The starting design is a nanobody directed at the small ribosomal subunit protein bS6, from bacteria of the candidate phyla.

Target sequence: MKKYELMVIYEPALKEEGVKKEISLLKEKISSLKASIVKEDYWGIKDLAYEMEKNTSGYYNLLHVELNPDQINEITLFLRRHKSGVLRFLLTEI

Starting nanobody: DVQLQASGGGSVQAGGSLRLSCVASQNVSNFLLVGWYRQVPGSQRERVALIFGRVIRYAGSVEGRFTISRDNAKNSIYLQMNNLKPEDSAVYYCRAYLRDNYWGQGTQVTVSS

Structure prediction before any mutation:
């Protein structure tokens, strides 16, 4: 198990309710892999560093997670799934 | 290849202040994300402060006491730490991200009661 910071930026069209649903789905996916969520830091809607898919803002959420490196691909595939509303994510080993 | 040099740590009494510096080998305005993290032995590295584009975010435990900034002219990232507490004692690491993550080597902060 290694420790990671996962920053996820969701498109504003999801609105807050839709974003919180997607966050819950991500948390359920992480738990189903026998990974653990250590901490969550929800930022809400903020400006983007640059335009992404014609959006200038997005919803930010940061998770501290403990997971096996071989689980990264499955989490990445989940975040890239159709209609997830994810504009970008950054996974950083901490 | 990017190098980050962290400095400014030291020993202070509770209530004191320190300013951490992190000098980059290239212009800090080029980085999409810069930040400060800290680590106590036996624990995981935790985020203290982050700048992503124009967004600045602090850990709840330091909000109102710490200020992150960057100075493009000096290629530097700063962490001004005021009203320091013993629980702020840690090794502080600066971080910069463009396409890859870069970490400073750390600077020790020790706050005595």
């Amino acid at each position: 198990m290694k420790k990671y910071e996962l920053m996820v930026i969701y498109e504003p069209a999801l609105k807050e309710e839709g974003v919180k649903k997607e966050i819950s789905l991500l948390k359920e996916k992480i738990s189903s892999l026998k990974a653990s969520i250590v901490k969550e830091d929800y930022w809400g809607i903020k400006d983007l560093a640059y335009e992404m898919e014609k959006n200038t803002s997005g919803y930010y959420n940061l998770l501290h997670v403990e997971l096996n490196p071989d689980q990264i691909n499955e989490i990445t595939l989940f975040l890239r799934r159709h209609k997830s509303g994810v504009l970008r994510f950054l996974l950083t080993e901490i | 290849d990017v190098q980050l040099q962290a400095s400014g740590g030291g020993s202070v009494q509770a209530g004191g202040s320190l300013r951490l510096s992190c000098v980059a080998s290239q212009n800090v305005s080029n980085f999409l994300l810069v930040g400060w993290y800290r680590q106590v032995p036996g624990s995981q590295r935790e985020r203290v402060a982050l700048i992503f584009g124009r967004v600045i975010r602090y850990a709840g435990s330091v909000e109102g006491r710490f200020t992150i900034s960057r100075d493009n002219a000096k290629n530097s990232i700063y962490l001004q730490m005021n009203n320091l507490k013993p629980e702020d004692s840690a090794v502080y690491y600066c971080r910069a991200y463009l396409r890859d993550n870069y970490w400073g080597q750390g600077t020790q902060v020790t706050v005595s009661s």

Residues are numbered sequentially along each chain, not by an antibody scheme. Every structure and outcome here is computed, not measured.

The nanobody lies across the target's strands and a neighbouring loop. Its CDR2 residues Leu50, Val55 and Arg57 surround the target's Trp43, while its Phe52 rests on the target's Met7, Ile9, Ala49 and Tyr60. The binder's Arg47, Arg57 and Arg95 form salt bridges with an acidic patch, the target's Glu5 and Asp41. This design is the first lead.

## Mutant 1: Leu32Phe

Q: Does Leu32Phe weaken or strengthen the predicted association with the target?

A: It weakens it. In CDR1, Leu32 lies against the target's Ala49 and Tyr50. The mutant cannot be placed reliably, so poor accommodation of the rigid ring is only a guess.

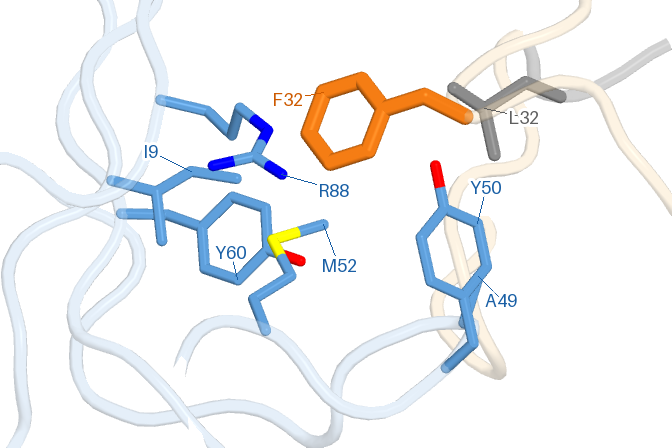
Leu32Phe near the target's Ala49, Tyr50 and Arg88, with the old side chain gray, the new one orange and target residues blue. Throughout, dashed lines are the polar contacts of just the one model drawn; the text goes by what most predictions agree on, which may be fewer bonds.

## Mutant 2: Val55Ser

Q: Would you expect Val55Ser to destabilise the complex?

A: Yes, it is likely destabilised. Val55 in CDR2 packs against the target's Trp43 and Lys46. No dependable binding position emerges with serine, whose hydroxyl may suit this largely nonpolar contact poorly.

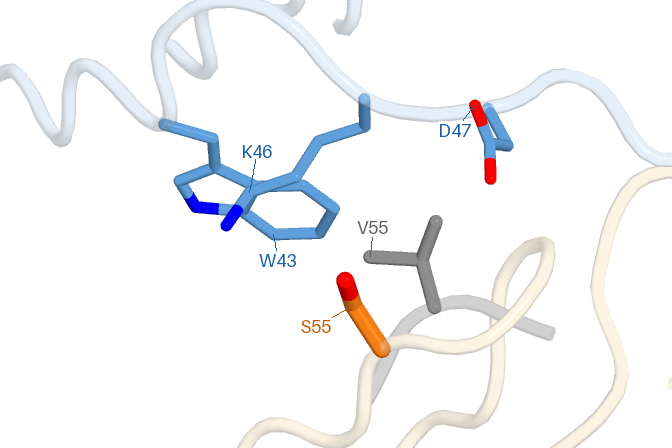
Val55Ser with the target's Trp43, Lys46 and Asp47.

## Mutant 3: Tyr97Ser

Q: How should Tyr97Ser rank against the current lead in predicted binding?

A: Below it. Tyr97 in CDR3 covers the target's Leu90. The mutant's placement is uncertain, but serine probably offers too little surface to replace the ring.

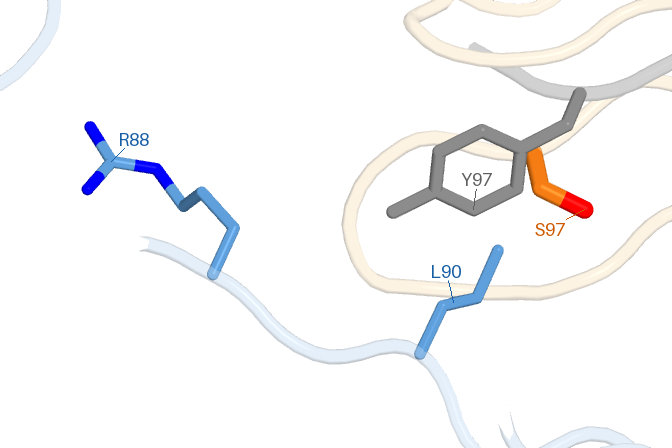
Tyr97Ser with the target's Arg88 and Leu90.

## Mutant 4: Arg57Asp

Q: Is the predicted effect of Arg57Asp on affinity positive, negative or null?

A: Negative. Arg57 pairs with the target's Asp41 and leans on Trp43, though it lies near the like-charged Lys46. The mutant has no reliable placement; plausibly, two aspartates now repel each other.

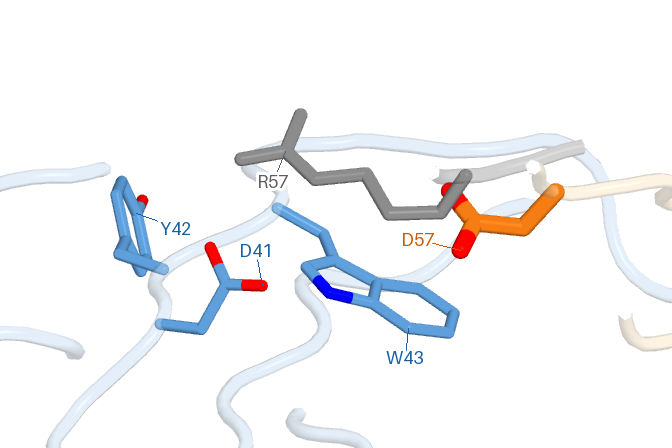
Arg57Asp with the target's Asp41, Tyr42 and Trp43.

## Mutant 5: Tyr97Ser/Asn101Gln

Q: With Tyr97Ser/Asn101Gln, is the binder predicted to become less sticky toward the target?

A: Yes, less sticky. In the lead's CDR3, Tyr97 meets the target's Leu90 and Asn101 hydrogen-bonds to its Thr92. The mutant's orientation is unresolved. Tyr97Ser already loses alone, so glutamine's own effect is unclear.

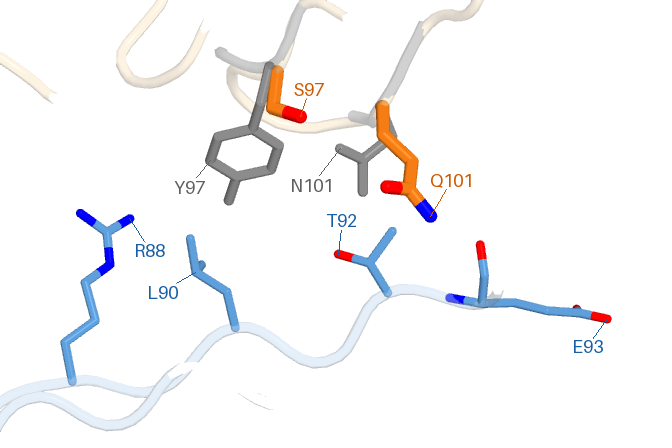
Tyr97Ser/Asn101Gln laid onto the earlier design's pose, with the target's Leu90, Thr92 and Glu93.

## Mutant 6: Leu50Phe

Q: Is Leu50Phe predicted to be a better binder than the current lead?

A: No, a poorer one. Leu50 sits against the target's Trp43. No trustworthy complex emerges with phenylalanine, whose ring may fit that space less well.

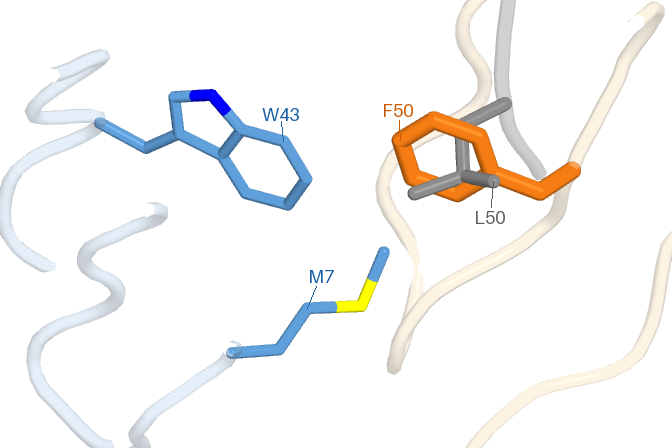
Leu50Phe with the target's Met7 and Trp43.

## Mutant 7: Phe52Tyr/Arg57Asp

Q: Does Phe52Tyr/Arg57Asp strengthen or weaken the modelled association?

A: It weakens it, and the mutant's position is uncertain. Tyrosine adds a hydroxyl where Phe52 meets the target's nonpolar Met7 and Ile9. But Arg57Asp, which removes the partner of the target's Asp41, loses alone, so tyrosine cannot be blamed.

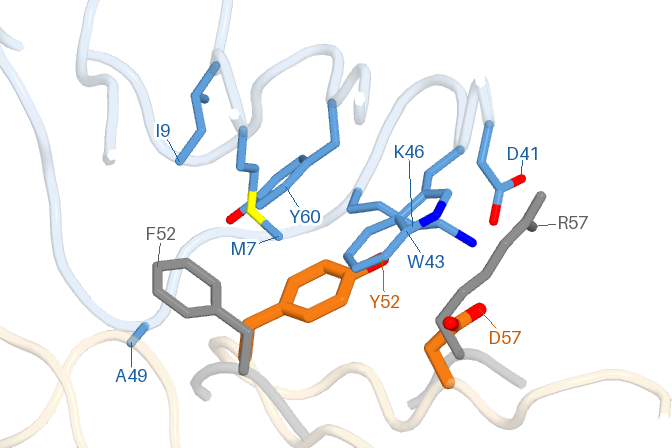
Phe52Tyr/Arg57Asp with the target's Met7, Ile9, Asp41, Trp43 and Tyr60.

## Mutant 8: Leu32Glu

Q: Would you expect Leu32Glu to destabilise the complex?

A: No, it is likely much more stable. Glutamate gives up leucine's contact with the target's Ala49, but still packs against Tyr50, hydrogen-bonds to it and forms a salt bridge with the target's Arg88. Neither leucine nor phenylalanine can offer these polar interactions, which probably explains the gain. The binder's Trp103 also reaches the target's Ile94. This mutant becomes the current lead.

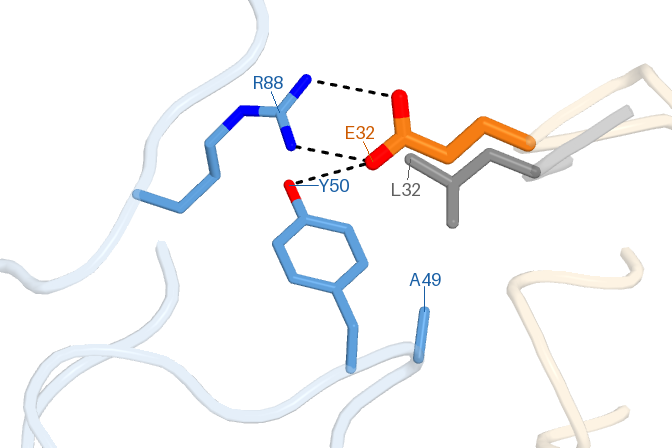
Leu32Glu with the target's Ala49, Tyr50 and Arg88.

## Mutant 9: Phe52Ile/Val55Trp

Q: Where should Phe52Ile/Val55Trp rank against the current lead in predicted binding?

A: Far below it. Ile52 touches the target's Trp43 and Tyr60 but loses Met7, Ile9 and Ala49. Trp55 leaves the target's Trp43, stays on Lys46 and hydrogen-bonds to the Asp47 backbone. Lost nonpolar packing may outweigh the new bond, though the two changes cannot be separated.

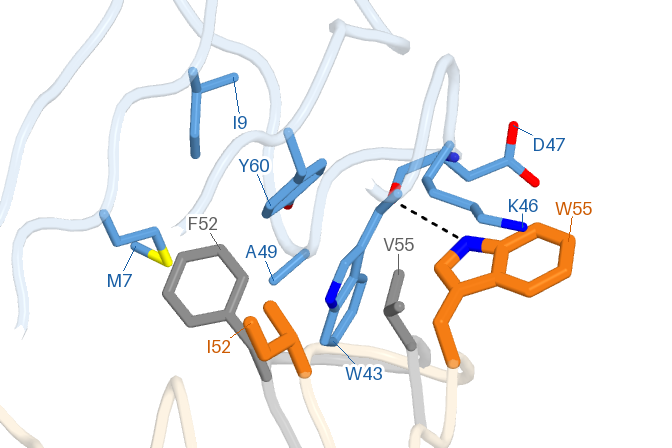
Phe52Ile/Val55Trp with the target's Met7, Ile9, Trp43, Lys46, Asp47 and Tyr60.

## Mutant 10: Ile56Thr

Q: Is Ile56Thr's computed effect on affinity positive, negative or null?

A: Positive. Neither side chain holds a steady target contact, so the effect seems indirect, perhaps through CDR2 resettling. The binder's Phe52, Arg54 and Val55 gain contacts with the target's Trp43, Ala49 and Tyr60, respectively. Meanwhile Glu32 loses its hydrogen bond to the target's Tyr50, and Phe52 and Arg95 stop packing on the target's Ala49 and Thr92. The change is carried forward.

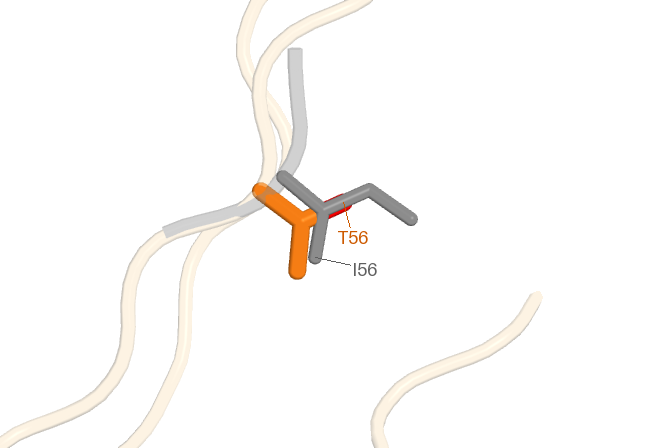
Ile56Thr, with no target residue close enough to draw.

## Mutant 11: Arg57Ser

Q: Does Arg57Ser make the binder less sticky in the model?

A: Yes, less sticky. Serine packs on and hydrogen-bonds to the target's Trp43, but loses arginine's salt bridge to Asp41 and its bond to the Tyr42 backbone. The binder's Arg47 also parts from the target's Glu5. As with aspartate, removing the positive charge seems costly.

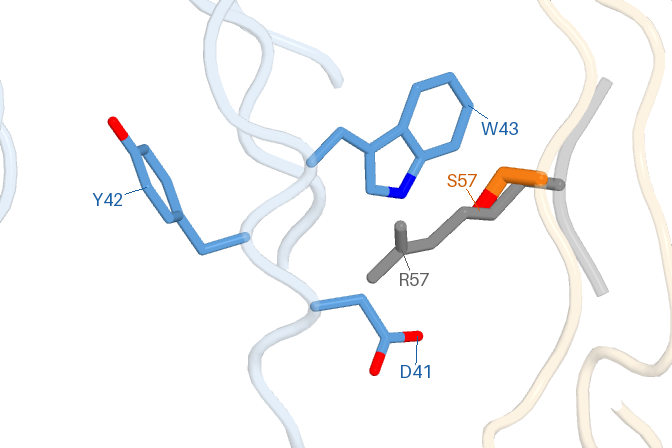
Arg57Ser with the target's Asp41, Tyr42 and Trp43.

## Mutant 12: Val55Ala

Q: Is Val55Ala expected to bind better than the current lead?

A: Yes, it is the better predicted binder. Alanine keeps valine's contacts with the target's Trp43, Lys46 and Tyr60. The binder's Arg57 now packs on the target's Asp41 and no longer sits near Lys46, though the binder's Gln44 loses a hydrogen bond to the target's Glu66. Given the serine and tryptophan mutants, small and nonpolar seems to suit this spot. Alanine joins the lead.

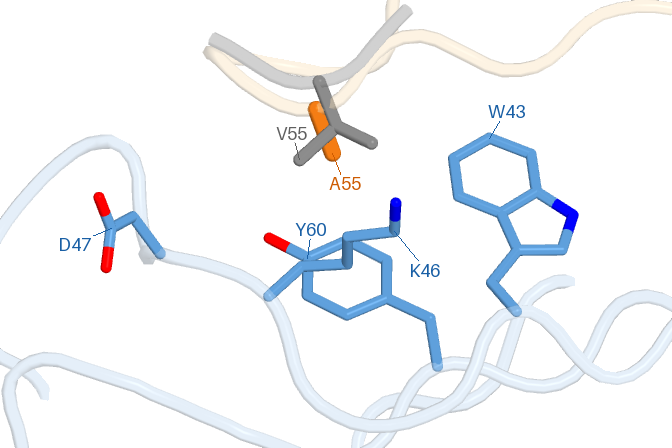
Val55Ala with the target's Trp43, Lys46 and Tyr60.

## Mutant 13: Asn30Arg

Q: Does Asn30Arg weaken or strengthen the predicted association?

A: It does neither. This CDR1 position has no lasting target contact before or after, so the added charge apparently finds no partner. The lead stands.

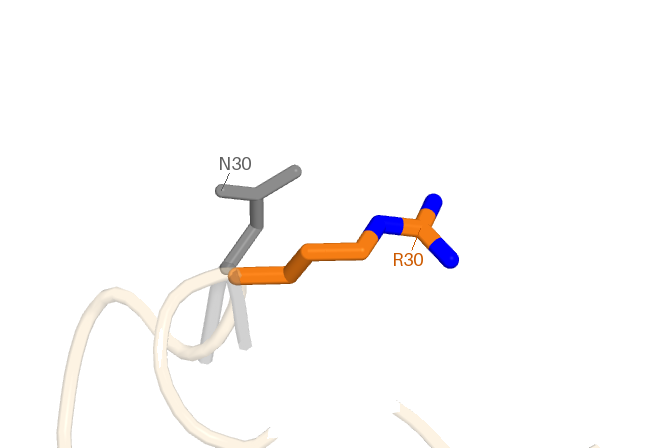
Asn30Arg, with no target residue near enough to show.

## Mutant 14: Leu33Met

Q: Would you expect Leu33Met to destabilise the complex?

A: No, stability likely stays about the same. Leu33 in CDR1 only grazes the target's Leu90, and methionine merely brushes its Thr92. Such marginal contacts probably matter little, and leucine stays.

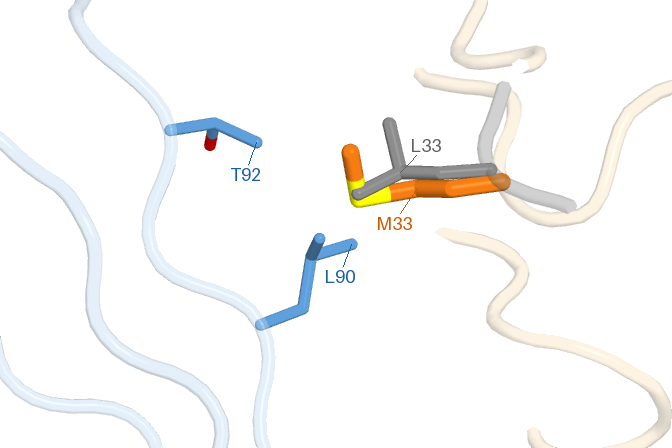
Leu33Met with the target's Leu90 and Thr92.

## Mutant 15: Leu50Tyr

Q: How should Leu50Tyr rank against the current lead in modelled binding?

A: Far below it. Tyrosine keeps the contact with the target's Trp43, adds Leu62 and hydrogen-bonds to Glu5. However, the binder's Phe52 and Arg57 lose packing on the target's Ile9 and Asp41. The ring may displace its neighbours, costing more than it adds.

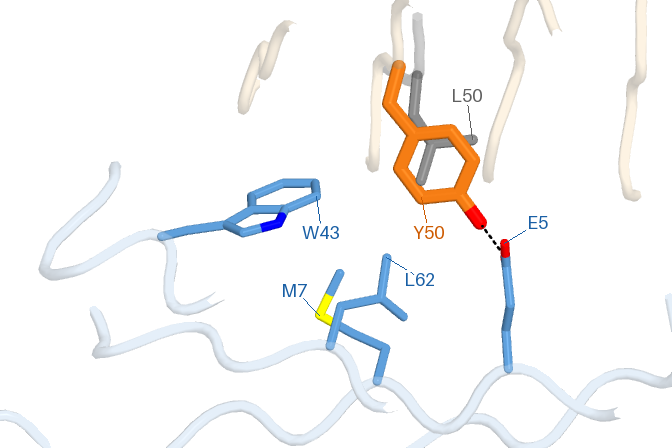
Leu50Tyr with the target's Glu5, Met7, Trp43 and Leu62.

## Mutant 16: Arg57Lys/Asp100Lys

Q: Is the predicted effect of Arg57Lys/Asp100Lys on affinity positive, negative or null?

A: Positive. Lys57 keeps the salt bridge to the target's Asp41 and the Trp43 contact, while giving up packing on Asp41 and the bond to the Tyr42 backbone. The binder's Thr56 gains a backbone hydrogen bond with the target's Lys46. Position 100 in CDR3 has no steady contact either way. Neither change can be credited alone, and both enter the lead.

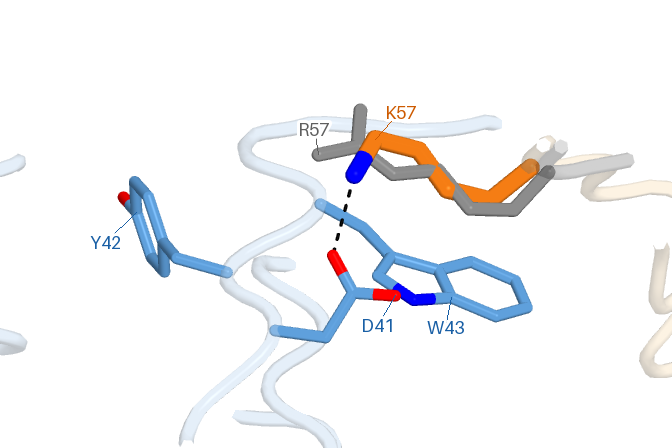
Arg57Lys with the target's Asp41, Tyr42 and Trp43.

## Mutant 17: Asn101Arg

Q: With Asn101Arg, is the binder predicted to become less sticky?

A: Yes, much less sticky. Asparagine and arginine both hydrogen-bond to the backbone of the target's Glu93, so the contacts do not explain the drop.

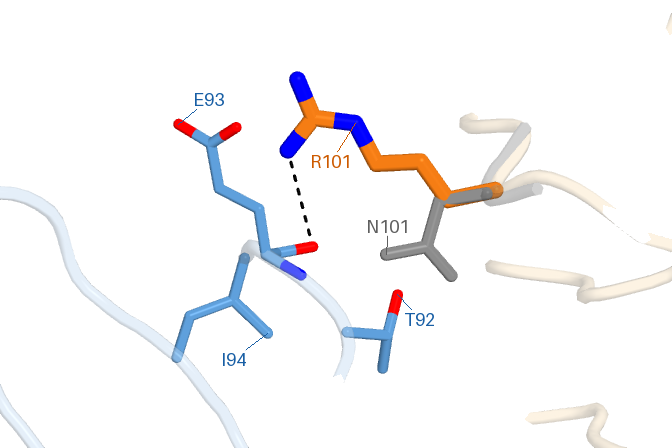
Asn101Arg with the target's Thr92, Glu93 and Ile94.

## Mutant 18: Leu50Ile

Q: Is Leu50Ile a better predicted binder than the current lead?

A: No, a poorer one. Isoleucine still meets the target's Trp43, but the backbone hydrogen bond between the binder's Thr56 and the target's Lys46 disappears. With both aromatic mutants also losing, leucine's particular shape seems to matter.

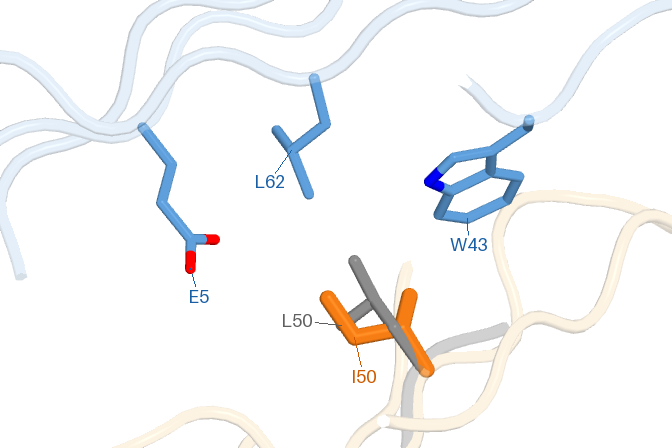
Leu50Ile with the target's Glu5, Trp43 and Leu62.

## What this target wants

The best design carries Leu32Glu/Val55Ala/Ile56Thr/Arg57Lys/Asp100Lys. It is predicted to bind far better than the start, with a confidently modelled interface.

Final sequence: DVQLQASGGGSVQAGGSLRLSCVASQNVSNFELVGWYRQVPGSQRERVALIFGRATKYAGSVEGRFTISRDNAKNSIYLQMNNLKPEDSAVYYCRAYLRKNYWGQGTQVTVSS

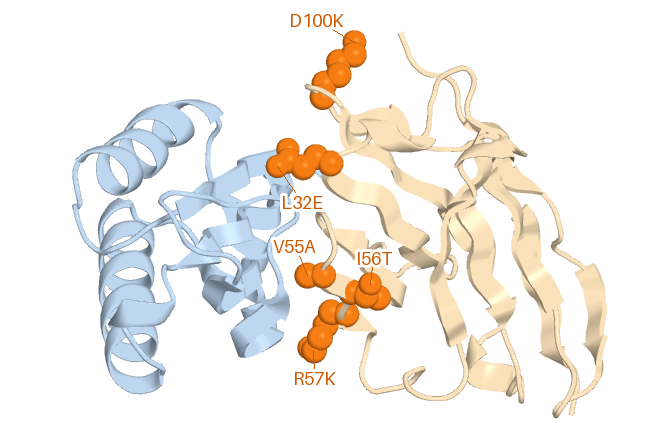
The whole final complex, with the target pale blue, the binder pale orange and side chains that differ from the start as orange spheres.

The predictions favor a nonpolar core bordered by matched charges. Around the target's Trp43, the binder does best with leucine at 50, a small nonpolar residue at 55 and threonine at 56. Its Phe52 spans the target's Met7, Ile9, Trp43, Tyr60 and Leu90, and its Tyr97 covers Leu90 and Thr92.

Among the charges, the predictions favor glutamate at binder position 32, facing the target's Arg88, and lysine or arginine at 57, facing its Asp41. The binder's Tyr37, Arg47 and Arg95 also engage the target's Glu5, although they are never varied here.

On the binder, the predictions argue against phenylalanine at 32, aromatic rings or isoleucine at 50, serine at 55 or 97, loss of the positive charge at 57, arginine at 101 and the Phe52Ile/Val55Trp pair. A new hydrogen bond is not enough to improve predicted binding when the surrounding packing or charge pairing suffers.